# Designing an antibody Fv against a FeoA-like domain

The target is a ferrous iron transporter FeoA-like domain-containing protein from Anaerocolumna.

Target sequence: MSLALAGIGETRVIVDFTGKDEIKRHLQDMGFVKGESVKLLSENESGLILLVKGVRVAINKGLASKIMVA

Starting Fv, with heavy chain (HC) and light chain (LC) each numbered sequentially: VH: QVQLVQSGAEVKKPGSSVKVSCKASGGNFRFSAWGWVRQAPGQGLEWVGSVLAFFGTTNYARKFQGRVTITADKSSNIAYMELTSLRFEDTAVYYCARGIVYIELDLTIKPDHEVDVWGQGTTVTVSS VL: QSALTQPPSASGSPGQSVTISCTGTYNDILGSNSVSWYQQHAGKVPKLMIFEVNSRESGVPDRFSGSKSGNTASLTVSGLQAEDEADYYCSSKDKRGSHAVFGGGTKLTVL

The predicted pose of the binder on its target:
Amino acid sequence: MSLALAGIGETRVIVDFTGKDEIKRHLQDMGFVKGESVKLLSENESGLILLVKGVRVAINKGLASKIMVA
Amino acid sequence: QVQLVQSGAEVKKPGSSVKVSCKASGGNFRFSAWGWVRQAPGQGLEWVGSVLAFFGTTNYARKFQGRVTITADKSSNIAYMELTSLRFEDTAVYYCARGIVYIELDLTIKPDHEVDVWGQGTTVTVSS
Amino acid sequence: QSALTQPPSASGSPGQSVTISCTGTYNDILGSNSVSWYQQHAGKVPKLMIFEVNSRESGVPDRFSGSKSGNTASLTVSGLQAEDEADYYCSSKDKRGSHAVFGGGTKLTVL
Repeated sequence: MSLALAGIGETRVIVDFTGKDEIKRHLQDMGFVKGESVKLLSENESGLILLVKGVRVAINKGLASKIMVA
Repeated sequence: QVQLVQSGAEVKKPGSSVKVSCKASGGNFRFSAWGWVRQAPGQGLEWVGSVLAFFGTTNYARKFQGRVTITADKSSNIAYMELTSLRFEDTAVYYCARGIVYIELDLTIKPDHEVDVWGQGTTVTVSS
Repeated sequence: QSALTQPPSASGSPGQSVTISCTGTYNDILGSNSVSWYQQHAGKVPKLMIFEVNSRESGVPDRFSGSKSGNTASLTVSGLQAEDEADYYCSSKDKRGSHAVFGGGTKLTVL
């Protein structure tokens, strides 16, 4: 499912990416890689706040929709 | 666990400069905003400024524009704050702080300025 | 002065609830911006308690809660305990400068 649809407090595992290879490459460089756990900490109109590798990152919802999780 | 360890206390004369360091261990240094917050004796928290470690982009509070330089060394995971032309009212504890970043749809990275980790603080005393 | 206004002090007895307000000094500073709350015990470093208006930081008891209505944010401490005695700061983004601003702080005393 898309990361943009995850519930607050849920921990998911990244399984794939959609969209252009450039977007995928940039997300992977920032630590969004297959097998990585992502926890949704908060959500607002502009984006999601995530915990990835012990770092908090806010991400645009449209961009989050490119990250597939299980 | 992220830890922020700052350089030791400094005693400075008016008109001089101070450079405080903040070593980050654990976590991902390059994908964070590194901020500085000060607290004068008996006073509240006051934002000084920040740097985006990945791009070197800075954002300074207006009252510090022209006197502060904030940098990040990605190779050593050390953030620095330098404050020049010191005045008596610059006497404070200076905290380094890890802030979160916001990734835009176009992959632009911006600071979000919420602080989740604080250093232990560095006391800077300006006296003659 | 700060773009965020807090009462300088607040107090309550053990077991009661206390609410600390944080109001933007110009209109709608908090209407479109997120708010965080920090706790600072005397002589200690600040600690993040609440982020994104109402999300509790890991390890923060659920008796701490946050809310926002219009240009005012609130931190509520229910079931007040002696250890809650501390200074509390709200923080948000200054729209004009795109940098963090802090409220002036509220000293919470537990009677």

All structures and binding changes here are computer predictions, not laboratory measurements.

## The heavy-chain loops and CDR-L2

Q: What would you expect HC D106->Y to do to binding?

A: It is predicted to weaken it greatly. HC D106, in CDR-H3, has no steady target contact, yet the mutant cannot be placed on the target reliably. The contacts do not explain this.

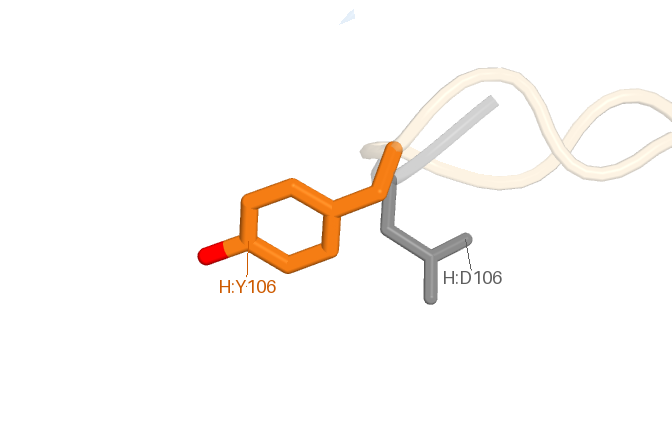
HC D106->Y, with no target residue near enough to draw; close-ups show old side chains gray, new ones orange and target residues blue. Dashes in these pictures mark polar contacts in a single prediction; the discussion ignores those that don't recur across predictions.

Q: Judge HC F31->Y: does predicted binding drop?

A: No, it holds about steady. Either ring at this CDR-H1 position rests on target M30. Tyrosine adds a hydrogen bond to the backbone of target D29, while HC I100 loses target I49. The parent stays.

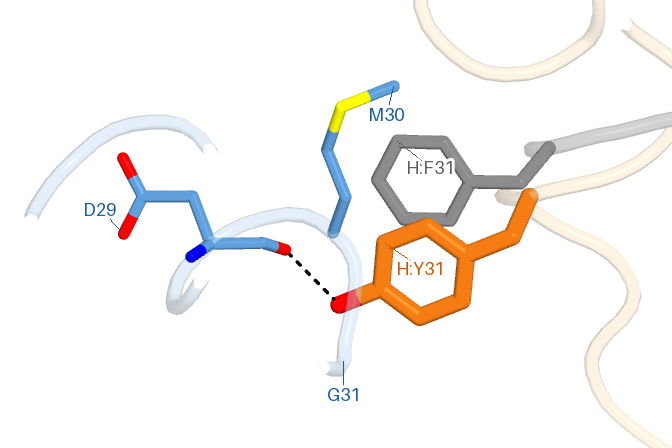
HC F31->Y beside target D29, M30 and G31.

Q: Is the computed effect of LC N54->S on affinity positive, negative or null?

A: Essentially null. Neither side chain at this CDR-L2 position engages the target steadily, and the parent stays.

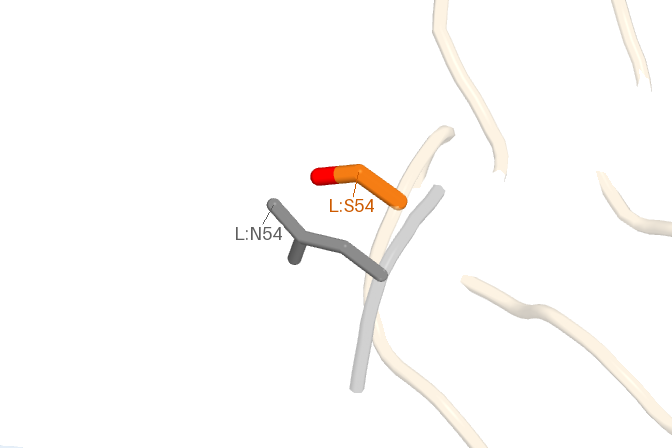
LC N54->S, with no target residue near enough to draw.

## CDR-H3 and its neighbors

Q: Does HC L107->G lose or gain modelled affinity relative to the parent?

A: It gains predicted affinity and becomes the parent. Leucine lies against target helix residues I23, H26 and L63, whereas glycine only grazes I23 and H26. HC I103 trades target M30 for L27 and F32, HC F54 reaches target D29, and HC I100 leaves target I49. A smaller, more flexible residue may let the loop seat HC I103 better.

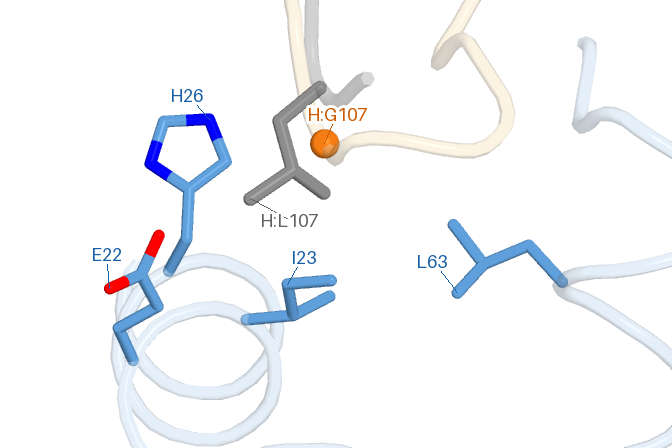
HC L107->G near target I23, H26 and L63.

Q: Hypothetically, would HC D112->Y make computed binding worse or better?

A: Better, by prediction, and it is carried forward. Aspartate skims target A58, and tyrosine lightly touches both I49 and A58. LC F51 gains target S42, while HC F54 loses target D29. A ring plausibly suits this nonpolar strand surface better than a charge, though the contact is light.

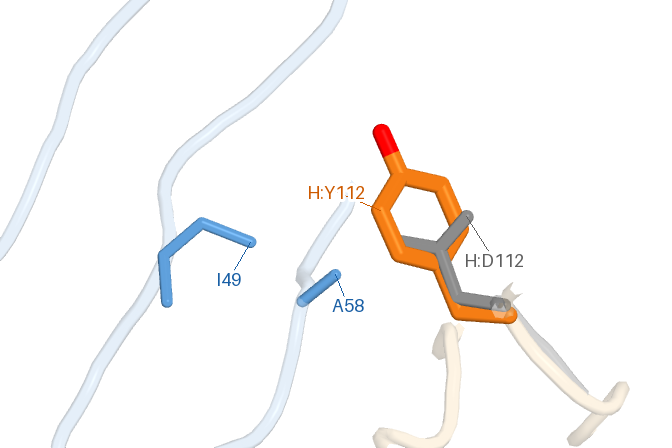
HC D112->Y near target I49 and A58.

Q: Is HC Y102->G worth synthesizing, judging by its predicted affinity?

A: No, it is predicted to bind far worse. Tyrosine covers target strand residues A58, I59 and N60, but glycine just brushes A58. HC I103 loses its backbone hydrogen bond to target N60, and a new one from HC V101 to target R56 does not compensate. The ring likely helps hold the loop along the strand.

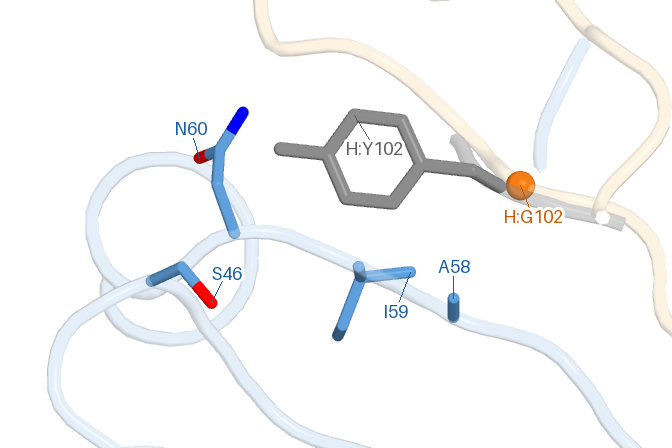
HC Y102->G beside target A58, I59 and N60.

## CDR-H1 and the base of CDR-H3

Q: What would you expect HC F31->S/I100->V to do to binding?

A: It is predicted to strengthen it, and this mutant becomes the parent. HC position 31 shifts from target M30 to V55. HC V100 keeps isoleucine's contacts with target R56 and V57 and adds A58. HC V101 and I103 now meet target M30, and HC F54 regains target D29. Smaller side chains may allow a closer fit, but neither mutation can be credited alone.

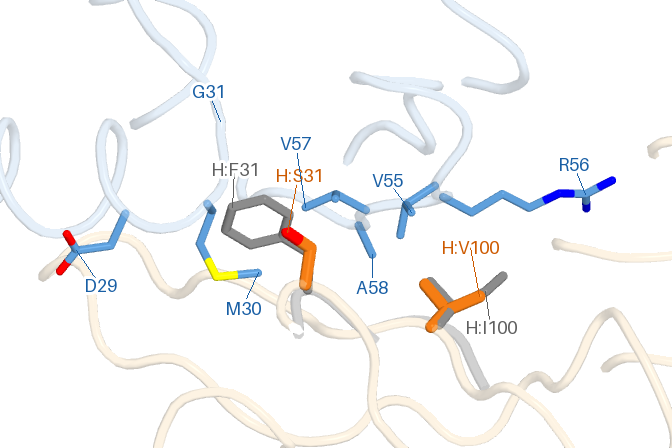
HC F31->S/I100->V near target M30, V55, R56, V57 and A58.

Q: Judge HC S31->Q: does modelled binding drop?

A: No, it is about level, so serine stays. Glutamine rests on target M30 in place of V55. Together with the tyrosine result, this suggests a tolerant position.

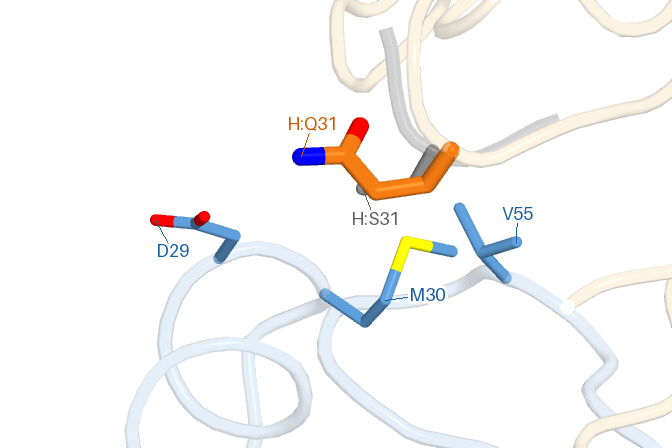
HC S31->Q near target D29, M30 and V55.

## The CDR-H3 tip and the light-chain framework

Q: Is the predicted effect of HC L105->P/T108->N positive, negative or null?

A: Negative. Leucine sits against target N60, G62 and L63, while proline only grazes I23 and N60. HC V100, V101 and Y102 also lose strand contacts. Neither residue at HC 108 touches the target steadily, so suspicion falls on proline, though this pair cannot separate them.

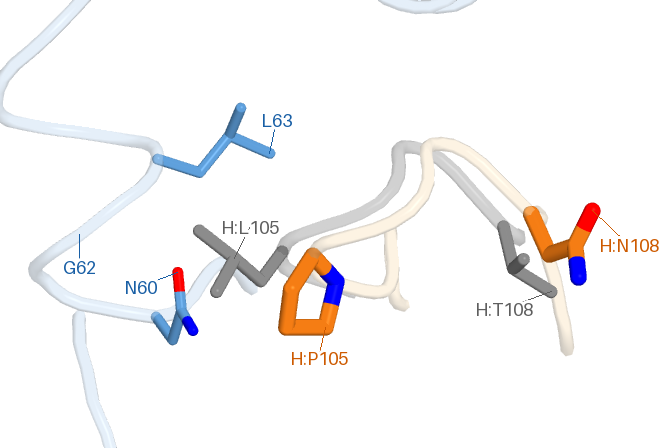
HC L105->P/T108->N, with target N60, G62 and L63.

Q: Does HC I103->Y lose or gain computed affinity against the parent?

A: It loses a great deal of predicted affinity. Isoleucine nestles among target L27, M30, F32, V57 and L63. Tyrosine keeps the backbone hydrogen bonds to target A58 and N60 and adds I59, but gives up L27 and F32. The backbone of HC G107 also loses its hydrogen bond to target H26. The ring is probably too bulky for this hydrophobic pocket.

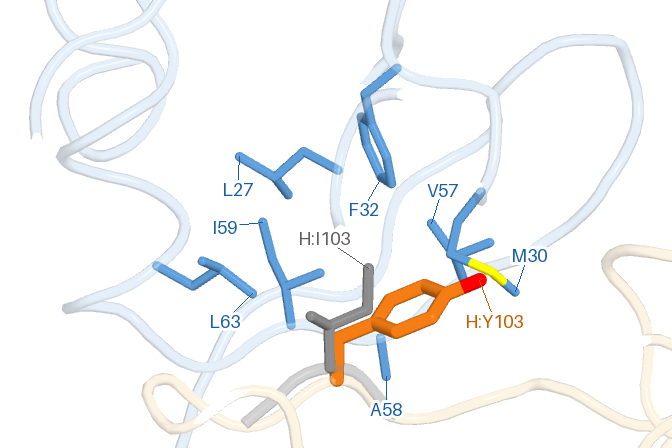
HC I103->Y among target L27, M30, F32, V57 and L63.

Q: Would LC F51->K be expected to make this a worse binder or a better one?

A: Far worse, in the prediction. This framework phenylalanine covers target L41, S42 and I49. Lysine loses that packing and brings a positive charge close to target R56. The salt bridge from LC E57 to target R56 disappears, although HC E114 forms one. Lost packing and repulsion probably both contribute.

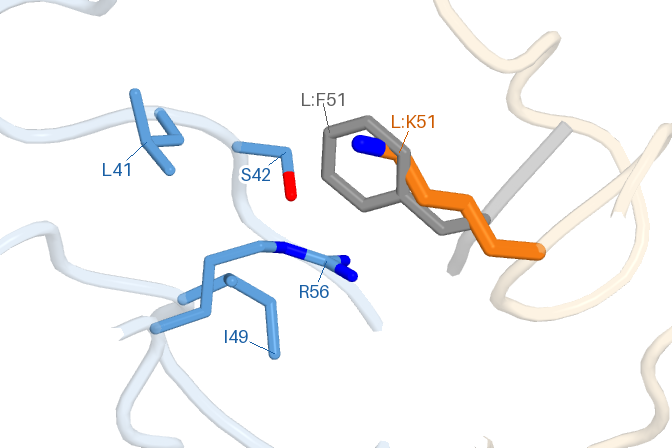
LC F51->K near target L41, S42, I49 and R56.

Q: Is HC L105->P alone worth making if the goal is higher predicted affinity?

A: No, it is predicted to bind worse. Leucine's packing gives way to glancing contact with target I23, N60 and L63, and HC I103 loses its backbone hydrogen bond to target N60. Proline restricts the backbone and may bend the loop off the strand. It is enough to account for the earlier paired result.

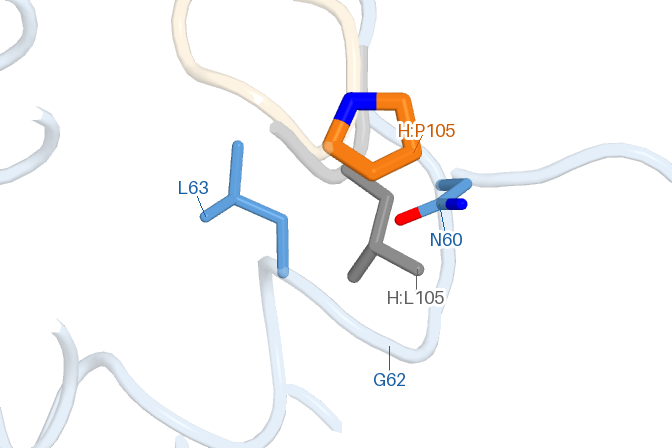
HC L105->P beside target N60, G62 and L63.

Q: What would you expect LC F51->A to do to binding?

A: Weaken it, according to the prediction. Alanine leaves target L41, S42 and I49 and merely skims R56, which loses its salt bridge with HC D116. New hydrogen bonds from HC Y102 and Y112 do not make up for this. The milder decline than with lysine suggests that losing the ring costs something and adding positive charge costs more.

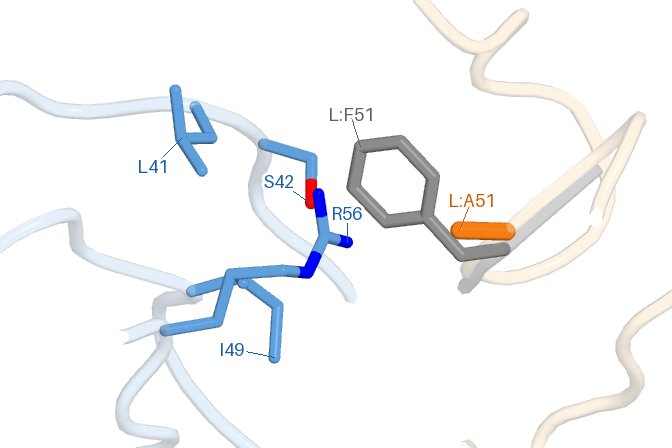
LC F51->A near target L41, S42, I49 and R56.

## Heavy-chain contacts along the strand and helices

Q: Judge HC N28->S/L105->P: does predicted binding drop?

A: Yes, sharply. HC N28, in CDR-H1, rests on target V55, whereas serine only brushes K53 and V55. Proline keeps just target N60 from leucine's contacts, and HC I103 again loses its backbone bond there. The fall exceeds that of proline alone, suggesting that asparagine contributes, at least in this combination.

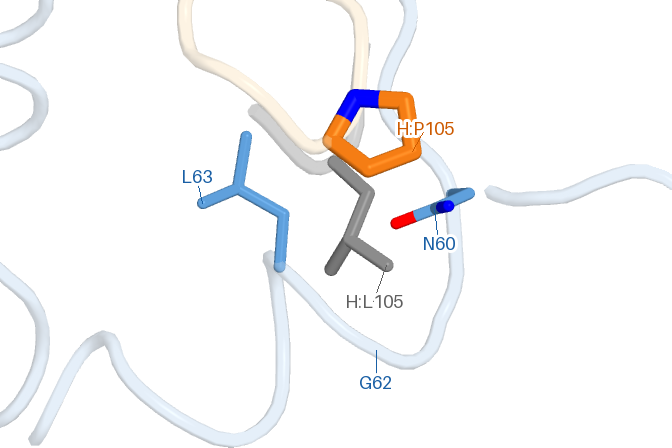
The HC L105->P mutation of this pair, beside target N60, G62 and L63.

Q: Is the computed effect of HC I103->T positive, negative or null?

A: Strongly negative. No dependable bound arrangement emerges, so new contacts cannot be read. Threonine is branched like isoleucine but smaller and polar, and presumably fills the pocket poorly. With the tyrosine result, this points to a need for both fit and hydrophobicity.

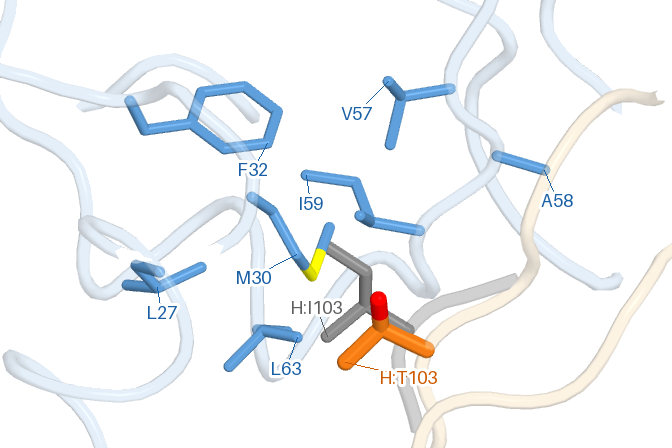
HC I103->T with target L27, M30, F32, V57 and L63.

Q: Does HC L105->P/D106->Y lose or gain modelled affinity relative to the parent?

A: It is predicted to lose heavily. Proline holds only target N60, and HC V100, V101 and Y102 shed strand contacts. Aspartate and tyrosine at HC 106 both just graze target I23. The extra loss beyond proline alone agrees with the first mutant, perhaps because aspartate supports the loop's shape.

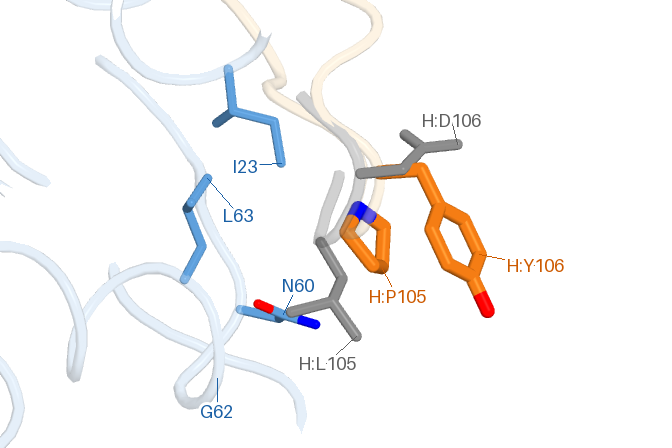
HC L105->P/D106->Y near target I23, N60, G62 and L63.

## What this target wants

The best design carries HC F31->S/I100->V/L107->G/D112->Y. It is predicted to bind far better than the starting Fv, with a confidently modelled interface.

Final sequence: VH: QVQLVQSGAEVKKPGSSVKVSCKASGGNFRSSAWGWVRQAPGQGLEWVGSVLAFFGTTNYARKFQGRVTITADKSSNIAYMELTSLRFEDTAVYYCARGVVYIELDGTIKPYHEVDVWGQGTTVTVSS VL: QSALTQPPSASGSPGQSVTISCTGTYNDILGSNSVSWYQQHAGKVPKLMIFEVNSRESGVPDRFSGSKSGNTASLTVSGLQAEDEADYYCSSKDKRGSHAVFGGGTKLTVL

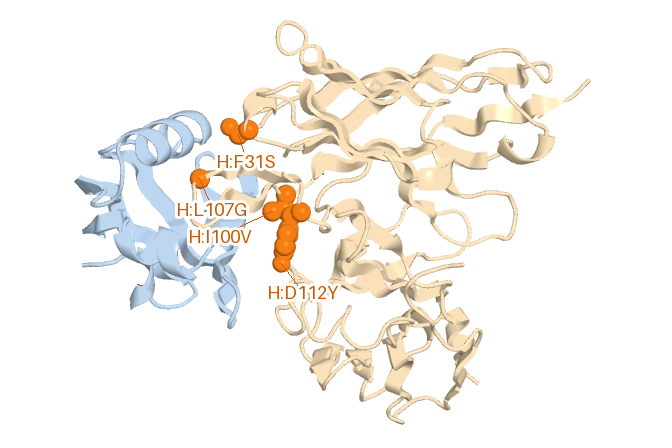
The final complex, with the target pale blue, the binder pale orange and the changed side chains as orange spheres.

The predictions favor a CDR-H3 that runs along the target strand from R56 to N60, paired through the backbones of HC V101 and I103. They favor a branched hydrophobic residue at HC 103 for the pocket around target L27, M30 and F32, with tyrosine at HC 102 and leucine at HC 105. Glycine at HC 107, tyrosine at HC 112 and, as a pair, serine and valine at HC 31 and 100 improve the modelled fit.

Nearby, they favor the ring of LC F51 over target L41, S42 and I49, while the acidic HC D116 and LC E57 pair with target R56. HC 31 and LC 54 appear tolerant.

The predictions argue against glycine at HC 102, a bulky or polar residue at HC 103, proline at HC 105, tyrosine at HC 106, and a small or positively charged residue at LC 51. HC N28 is probably worth keeping too.